The starting design is an antibody Fv set against a type II toxin-antitoxin system RelE/ParE family toxin from Enterobacterales. All complexes described here are computed models, and the binding outcomes are predicted from them rather than measured.

Target sequence, possibly one domain of the protein: MTQILWTGRAVKDLRKLPADDQKAVREKVNAMQLYPDISSLDIKKLTDQDGQYRLRVKSYRVLFVFVNGEPLIVEIQRILRRSSSTY

Starting design: VH: QVQLQQSGPRLVRPSQTLSLTCAISGDSVSSSSSAWSWIRQSPSRGLEWLGRTYYIIRWRDDYAVSVKSRITVNPDTSRNQFTLQLNSVTPEDTALYYCARGSVFYTVFGPPAEYWGQGTLVTVSS VL: QSALTQPASVSGSPGQSITISCTGTSSDFSDDSLVSWYQQHPDKAPKVLLYEESQRASGVSSRFSGSKSGNTASLTISGLQAEDQADYHCSSHLSSGRTVFGGGTKLTVL

This is the structural model for those sequences.
């Protein structure tokens, strides 16, 4: 089973969202514990060099990386709004 | 409900090892959502975080720089407790010692030290 | 070692609002650090009031609120009551897994 780890910055990003959006993001992020069975999640790799991925939830993009270990760790780094100039 | 019960000596001689125990009820020391900490308090330094242990994949520990060379925090899954071992104590280690349970940083949404033991006043003196 | 700076004491009258400051370095208050606040009555263990800078712990009155701007975190107590007389401690939870406490503030309710 894959374990989820949030950075302090990602926690702060989450807490700025409306309550319903916080819940939606947490639910989709927690579903990544089922890795590799996560094909139902809207995930794309952003850059091959950095190993960073993006999960879409509503109008938000959740940025994360895989950290090797037993179990594998998914590290949540940021939550960004859709339509921002950042990708 | 989670409760933390401390035990250990109140008087320790300089150069000896201070050992304290924190017994846990209402949670498991091996819970991957919980971190188990030792914090002390003195009039001159206030609250001072000493270190923690927690289980993610394996047992992990983090220690304050000021005591890193002398401290060990050990989990005991068979007795559902964790211990503080502080070596080579001096009178500057005289303090009220607390154990605490909180959320593991970066995995949880909750207070980082929500449950505290009752405190043990330890005097280091000849 | 304490690295966070709090005023040694503050005072207020019942019904007033007061604010307790907690100042650290940029490394103490990095983007990845998380601030918490604790209340401690005499002869009692500290009790968490706020965590993640502004989140109230279970059972904590909405009279307690928190914020952070730059290298300063603030605890505000509105509608001051006699039972609020206590010591207040801030802490920063660093990305290293370490915690740094402030020196503590004694609140007197006059």
């Amino acid at each position: 089973m894959t374990q989820i780890l949030w950075t302090g910055r990602a926690v702060k990003d989450l807490r700025k969202l409306p309550a319903d959006d916080q819940k939606a993001v947490r639910e989709k992020v927690n579903a990544m514990q089922l890795y590799p069975d996560i094909s139902s999640l809207d995930i794309k790799k952003l850059t091959d060099q950095d190993g960073q991925y993006r999960l879409r939830v509503k109008s938000y993009r959740v940025l994360f990386v895989f950290v090797n270990g037993e179990p594998l760790i998914v590290e949540i780094q940021r939550i960004l709004r859709r339509s921002s100039s950042t990708y | 409900q989670v409760q933390l019960q401390q035990s250990g000596p109140r008087l320790v001689r300089p150069s000896q090892t201070l050992s304290l125990t924190c017994a846990i009820s209402g949670d498991s020391v091996s819970s991957s959502s919980s971190a188990w900490s030792w914090i002390r308090q003195s009039p001159s330094r206030g609250l001072e975080w000493l270190g923690r242990t927690y289980y993610i994949i394996r047992w992990r520990d983090d220690y304050a720089v000021s005591v890193k060379s002398r401290i060990t925090v050990n989990p005991d899954t068979s007795r559902n407790q964790f211990t503080l071992q502080l070596n080579s104590v001096t009178p500057e280690d005289t303090a009220l010692y607390y154990c605490a349970r909180g959320s593991v940083f970066y995995t949880v949404f909750g207070p980082p030290a929500e449950y505290w033991g009752q405190g043990t006043l330890v005097t280091v003196s000849s | 070692q304490s690295a966070l700076t709090q005023p040694a004491s503050v005072s207020g009258s019942p019904g007033q609002s007061i604010t307790i400051s907690c100042t650290g370095t940029s490394s103490d208050f990095s983007d990845d650090s998380l601030v918490s606040w604790y209340q401690q009555h005499p002869d009692k263990a500290p009790k968490v009031l706020l965590y993640e800078e502004s989140q109230r712990a279970s059972g904590v009155s909405s009279r307690f609120s928190g914020s952070k701007s730059g290298n300063t975190a603030s605890l505000t107590i509105s509608g001051l009551q006699a039972e609020d007389q206590a010591d207040y401690h801030c802490s920063s939870h660093l990305s290293s897994g370490r915690t740094v406490f402030g020196g503590g503030t004694k609140l007197t309710v006059l």

Numbering is sequential along each chain and follows no antibody scheme. H: and L: mark the binder's heavy and light chains, and unprefixed residues are the target's.

CDR-H3 lies along the target's N-terminal strand, where H:Tyr106 forms a backbone-to-backbone hydrogen bond with Trp6 and H:Thr107 rests on Leu5. H:Phe109 sits among Trp6, Val11, Leu14 and Arg26, while H:Ile57 in CDR-H2 meets Glu70, Pro71 and Ile73. The light chain faces a basic helix, with salt bridges from L:Asp32 to Arg9, L:Glu53 to Lys12 and L:Glu52 to Arg15.

The first variant combines H:I56L, H:I57G and L:Q55L, and predicted binding is about the same as at the start. H:Leu56 settles against Gln3 and Ile73, where isoleucine only grazes Gln3. Meanwhile H:Gly57, lacking a side chain, gives up most of the contact around Pro71, and L:Leu55 eases away from Arg15. Gains and losses may cancel, and the starting design remains the current lead.

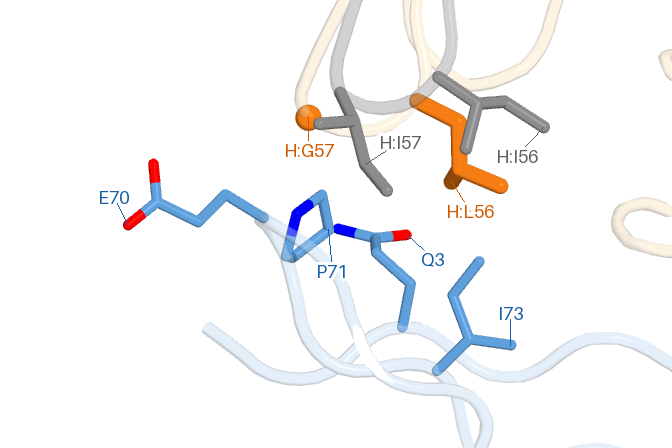
H:I57G and H:I56L beside Gln3, Glu70, Pro71 and Ile73, with old side chains gray, new ones orange and target residues blue. Here and below, any dashes link polar atoms that lie close in one sampled model; the text counts only contacts that most of the models share.

L:E53D, in CDR-L2, leaves predicted binding essentially unchanged and is not kept. The shorter aspartate no longer lies against Lys12 but preserves the salt bridge, which suggests that charge matters more than length here. Elsewhere, H:Arg60 gains a hydrogen bond to Gln3 and H:Thr107 loosens from Leu5.

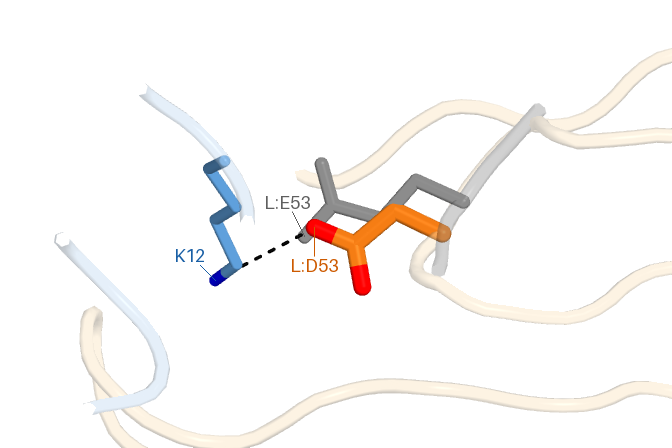
L:E53D next to target Lys12.

With H:I57W, the design is predicted to bind more tightly and becomes the current lead. Tryptophan retains Pro71 and trades Glu70 and Ile73 for Met1 and Thr2. Its broad ring plausibly spans the target's N-terminus and the Pro71 loop better than isoleucine can. The gain comes even though H:Thr107 loosens from Leu5 and L:Asp32 loses its salt bridge to Arg9.

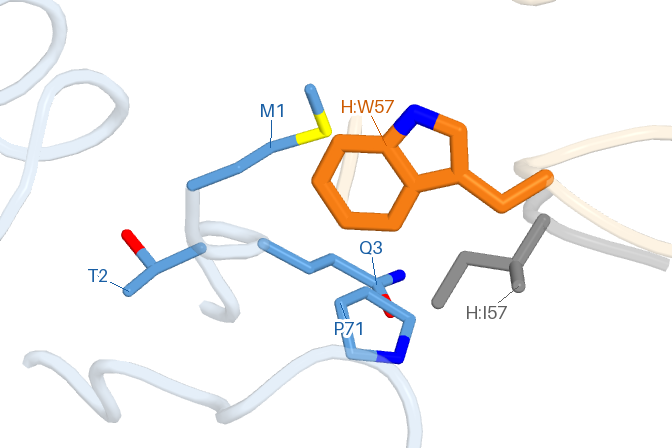
H:I57W with Met1, Thr2, Gln3 and Pro71, the old binder superimposed on the new pose.

L:E53D returns on this background, and predicted binding is level with the current lead. Either acid pairs with Lys12, again suggesting that the flexible lysine accommodates both lengths. Glutamate stays.

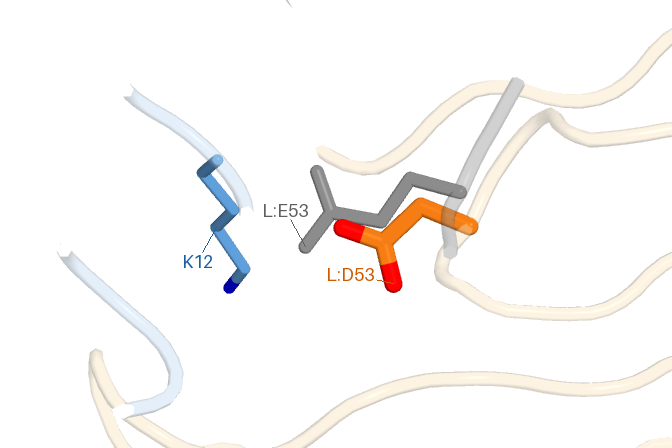
L:E53D and target Lys12 in close-up.

Together, H:Y106N, L:D32N and L:L34Y make a far poorer predicted binder. In the current lead, H:Tyr106 bonds to the Trp6 backbone and touches Thr7, L:Asp32 bonds to the Arg9 backbone, and L:Leu34 lies against Gly8, Val11 and Lys12. The variant cannot be placed reliably, so its contacts are unknown. Losing a ring, removing a charge or crowding the helix could each contribute.

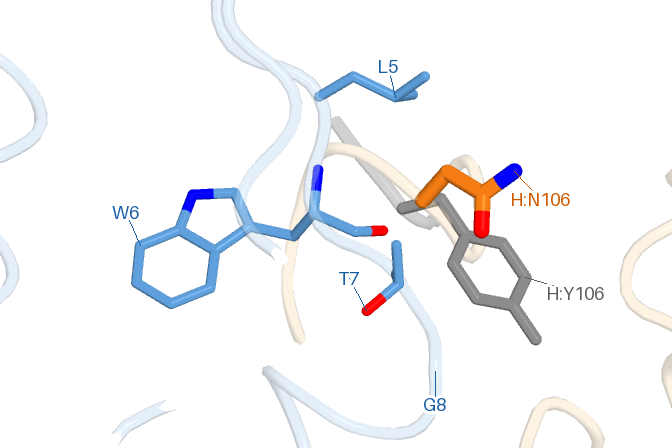
H:Y106N with Leu5, Trp6, Thr7 and Gly8.

The CDR-H3 edits H:Y106L, H:T107L and H:F109R are computed to be strongly unfavorable as a set, and no dependable pose emerges. They replace the tyrosine beside Thr7 and a threonine that skims the strand, and they put a positive charge where phenylalanine contacts Trp6, Val11, Leu14, Arg15 and Arg26. Repulsion from those arginines is plausible, though no edit is isolated.

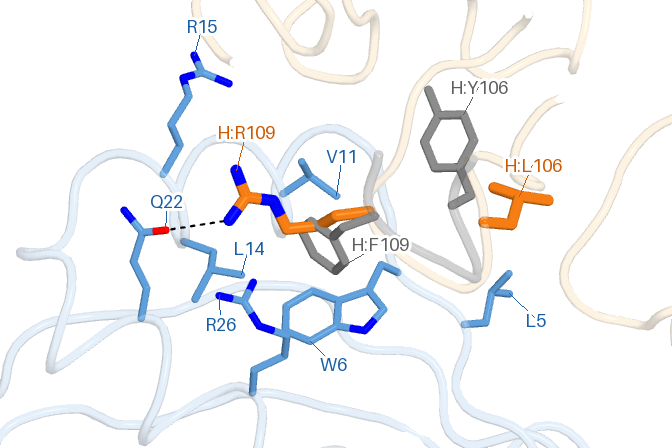
H:F109R and H:Y106L with Leu5, Trp6, Val11, Leu14, Arg15, Gln22 and Arg26.

For H:F109E alone, predicted binding is weaker. Glutamate forms a salt bridge with Arg26 but gives up the ring's contacts with Trp6, Val11, Leu14 and Arg15. L:Leu34 also loses Val11, while H:Tyr106 picks up Leu5. A complementary charge apparently cannot repay the loss of nonpolar contact in this pocket.

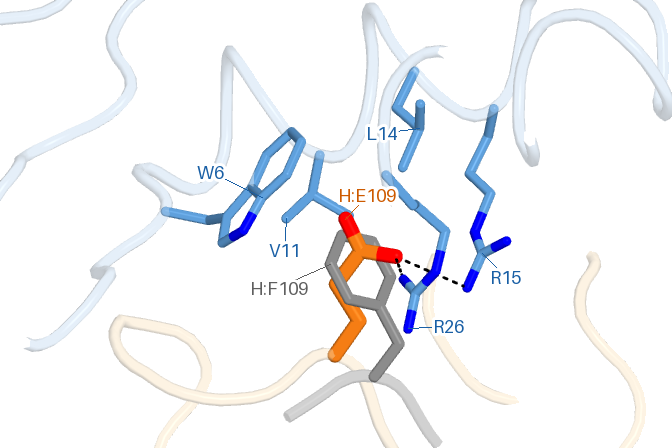
H:F109E among Trp6, Val11, Leu14, Arg15 and Arg26.

H:V104F is computed to be roughly neutral and is not carried forward. Neither side chain holds a consistent contact with the target, so the added ring seems to have nothing to engage. The loss of contact between L:Leu34 and Val11 carries no evident cost.

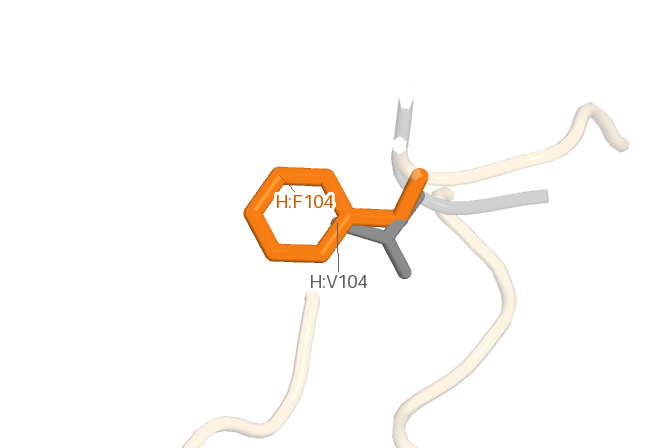
H:V104F, with no target residue near enough to draw.

H:F109L gives a better predicted binder, which takes over as the current lead. Leucine keeps Trp6 and Arg26 while dropping phenylalanine's contacts with Val11, Leu14 and Arg15, so the contacts alone do not explain the gain. A smaller, branched hydrophobic side chain may fit more comfortably while preserving the nonpolar character that glutamate lacks.

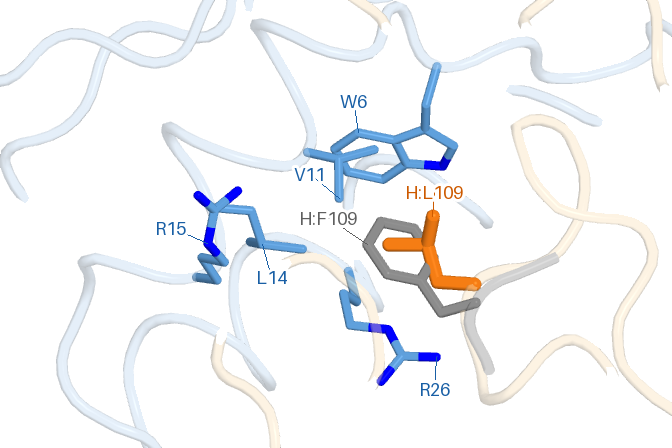
H:F109L among Trp6, Val11, Leu14, Arg15 and Arg26.

A variant carrying H:W57L, H:Y106W and L:S54D is predicted to bind much more weakly, and its position on the target is unresolved. It removes the favorable tryptophan from Met1 and Pro71, enlarges the ring beside Thr7 and Gly8, and adds an acid at a site with no regular target contact. The heavy-chain edits are the likelier causes, but their effects cannot be separated.

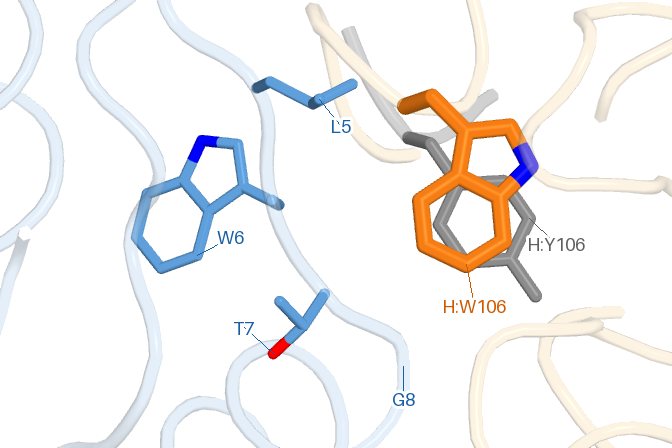
H:Y106W with Leu5, Trp6, Thr7 and Gly8.

The single CDR-L1 edit L:D32T makes predicted binding far weaker. In the current lead, the aspartate nestles against Gly8 and hydrogen-bonds to its backbone; with threonine, the Fv finds no convincing placement. Gly8 begins the basic helix, and a carboxylate suits the exposed backbone amides at a helix start. Neutral, branched threonine probably cannot reproduce that fit.

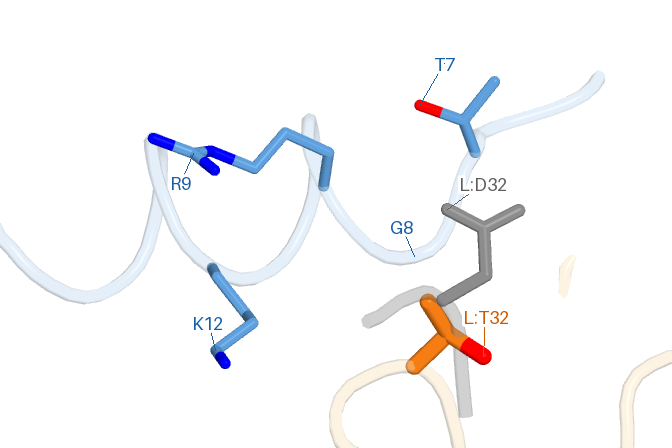
L:D32T near Thr7, Gly8, Arg9 and Lys12.

With H:F105P, H:T107K and L:S95R, predicted binding is stronger, and all three edits enter the current lead. In CDR-L3, where serine has no lasting contact, L:Arg95 lies across Leu5 and Thr7 and forms a salt bridge with Glu75. H:Lys107 keeps threonine's contact with Gln3 and adds Leu5. H:Pro105, like the phenylalanine it replaces, stays off the target, though it may stiffen the loop. Long basic side chains seem to suit these strands, but credit belongs to the set.

Elsewhere, hydrogen bonds appear from H:Trp57 to the Thr2 backbone and from H:Arg60 to Gln3. A salt bridge between L:Asp31 and Arg9 is lost, as is the close packing of H:Leu109 with Arg26 and of L:Glu53 with Lys12.

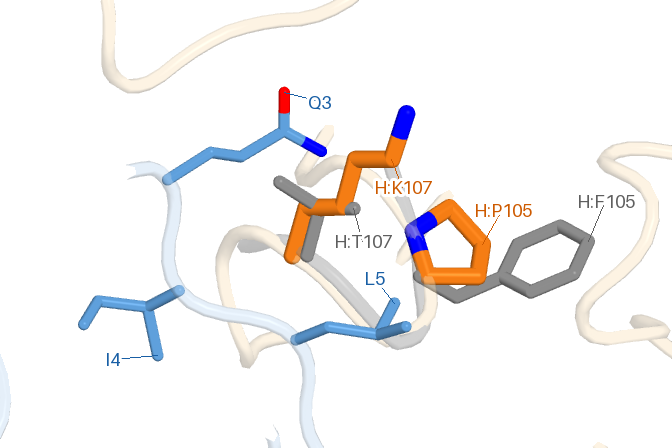
H:T107K and H:F105P with Gln3, Ile4 and Leu5.

L:Q55W is computed to be highly unfavorable. Tryptophan maintains glutamine's contact with Arg15 and reaches Gln22, and H:Leu109 settles back against Arg26. However, the salt bridges from L:Glu52 to Arg15 and from L:Glu53 to Lys12 both disappear. The bulky ring probably shifts CDR-L2, gaining surface at the expense of more valuable charge pairs.

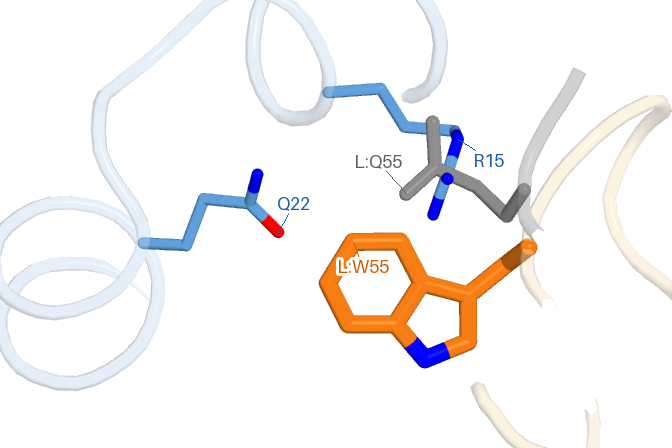
L:Q55W beside Arg15 and Gln22.

L:R95N yields a much poorer predicted binder. Short, neutral asparagine retains none of arginine's contacts with Leu5, Thr7 or Glu75. CDR-H2 shifts too: H:Trp57 leaves Met1, Thr2 and Pro71 for Gly69 and Glu70, and H:Ile56 meets Leu5. This single edit indicates that L:Arg95 matters in the current lead, perhaps because its reach and charge help orient the whole Fv.

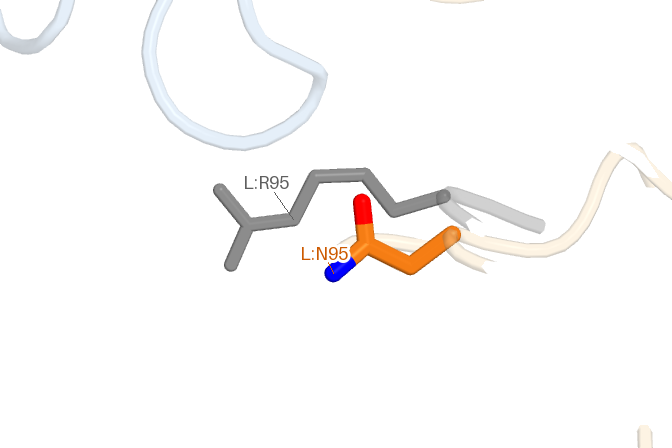
L:R95N, with the old binder superimposed on the new pose and no target residue near enough to draw.

When H:Y106L, L:Y51S and L:E53D are combined, predicted binding is much weaker and the modeled pose is unreliable. The aspartate edit is neutral by itself in earlier leads, so suspicion falls on the tyrosines. H:Tyr106 lies along Trp6 and Thr7, whereas the framework residue L:Tyr51 only brushes Arg15 but may support nearby loops. Either replacement could be responsible.

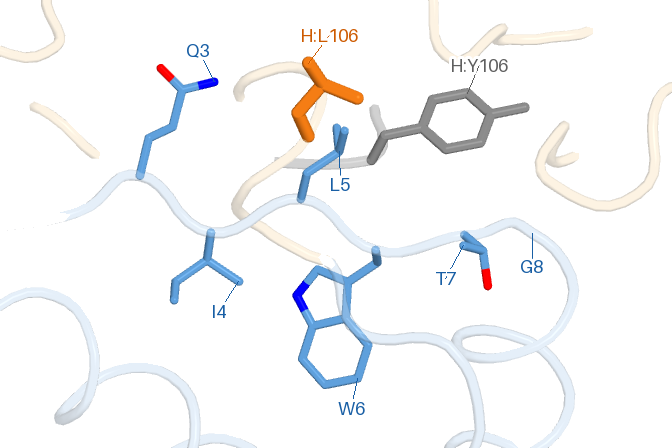
H:Y106L with the target segment from Gln3 to Gly8, the variant superimposed on the earlier design's pose.

The H:L109G variant is predicted to bind far more weakly. Leucine contacts Trp6 and Val11 and hydrogen-bonds through its backbone to Arg26, whereas glycine merely skims Arg15 and Arg26. H:Val108 moves against Trp6 and Leu14, and L:Ser30 bonds to Lys12, but H:Trp57 loses its bond to Thr2, and H:Arg60 and H:Lys107 release Gln3. Removing the hydrophobic side chain and loosening the backbone likely unsettle the wider heavy-chain interface.

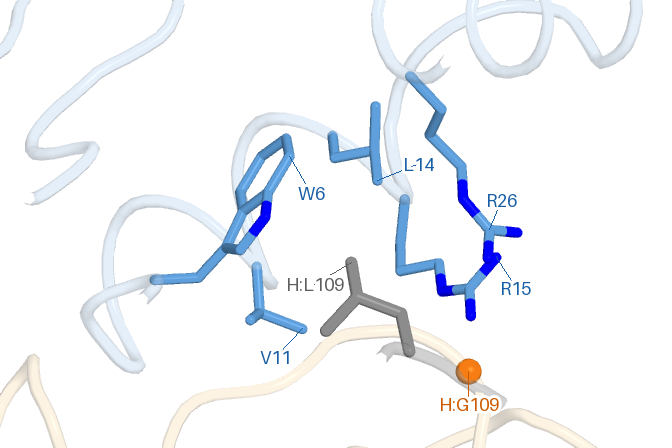
H:L109G among Trp6, Val11, Leu14, Arg15 and Arg26.

H:R58S makes no appreciable difference to predicted binding, and the arginine is retained. It has only a glancing contact with Glu70, which serine loses. These opposite charges appear too loosely paired to contribute much.

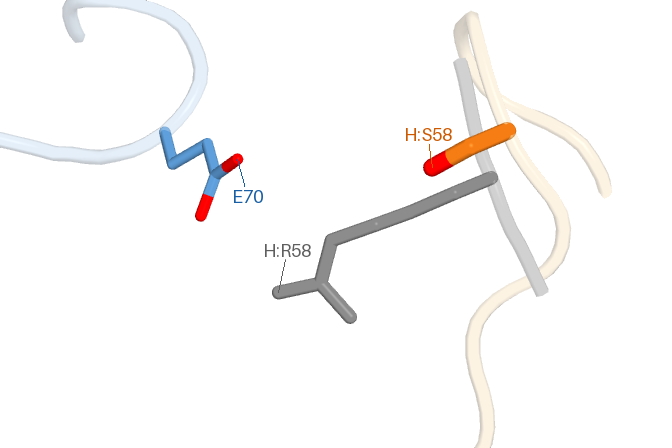
H:R58S near target Glu70.

The combination of L:L34Q, L:E52L and L:Q55E is a far poorer predicted binder, with no trustworthy placement on the target. In the current lead, L:Leu34 and L:Glu52 both touch Val11, L:Glu52 pairs with Arg15, and L:Gln55 rests against that arginine. Making the leucine polar and removing the paired acid could both hurt, and the new acid at L:Glu55 does not rescue the set.

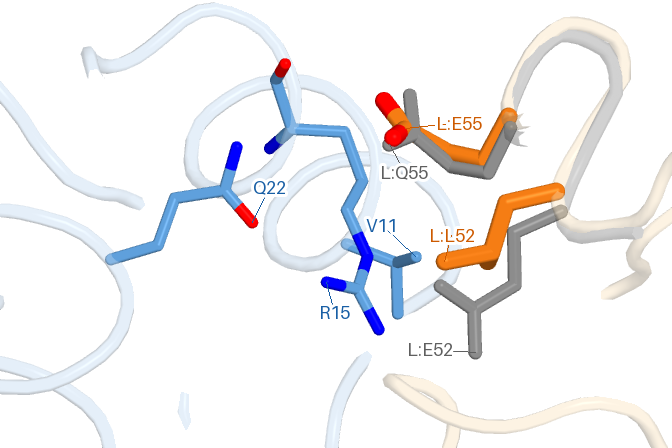
L:E52L and L:Q55E with Val11, Arg15 and Gln22, the variant superimposed on the earlier design's pose.

The best design overall carries H:I57W, H:F105P, H:T107K, H:F109L and L:S95R. It is predicted to bind much more tightly than the starting design, although confidence in its modeled interface is only moderate.

Final design: VH: QVQLQQSGPRLVRPSQTLSLTCAISGDSVSSSSSAWSWIRQSPSRGLEWLGRTYYIWRWRDDYAVSVKSRITVNPDTSRNQFTLQLNSVTPEDTALYYCARGSVPYKVLGPPAEYWGQGTLVTVSS VL: QSALTQPASVSGSPGQSITISCTGTSSDFSDDSLVSWYQQHPDKAPKVLLYEESQRASGVSSRFSGSKSGNTASLTISGLQAEDQADYHCSSHLRSGRTVFGGGTKLTVL

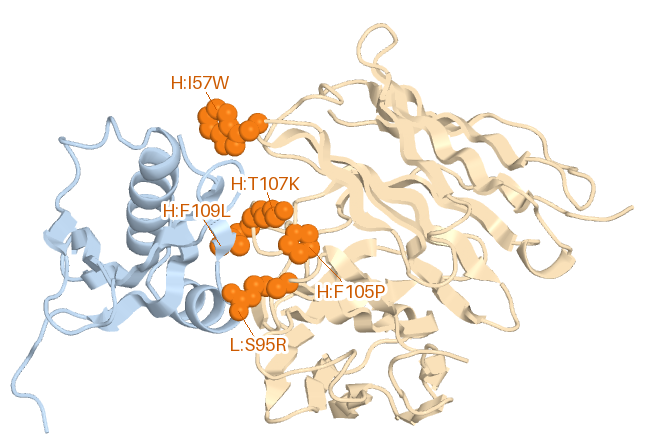
The whole final complex, with the target pale blue, the binder pale orange and side chains that differ from the start shown as orange spheres.

The predictions favor a binder that holds the target's N-terminal strand and the adjoining basic helix together. On the strand side, they favor a broad aromatic at H:Trp57 to span Met1 and Pro71, and a long cation at L:Arg95 to cross Leu5 and Thr7 and pair with Glu75. H:Pro105 and H:Lys107 are supported only in company with that arginine. H:Tyr106 is worth keeping for its backbone pairing with Trp6 and its contact with Thr7: every variant replacing it is computed to be strongly unfavorable, though none changes it alone. The pocket around Trp6, Val11 and Arg26 calls for a medium-sized hydrophobic residue, with H:Leu109 preferred to phenylalanine, and glutamate and glycine both disfavored.

Along the helix, the predictions favor acids: L:Asp32 at Gly8, L:Glu52 facing Arg15, and either glutamate or aspartate at L:53 facing Lys12. Nonpolar L:Leu34 suits Val11, though it and L:Glu52 are changed only in combinations. The models argue against threonine at L:32, a short neutral residue at L:95, and bulk at L:55 that disrupts the neighboring salt bridges. The edits tried at H:Val104 and H:Arg58, which scarcely engage the target, offer no predicted gain.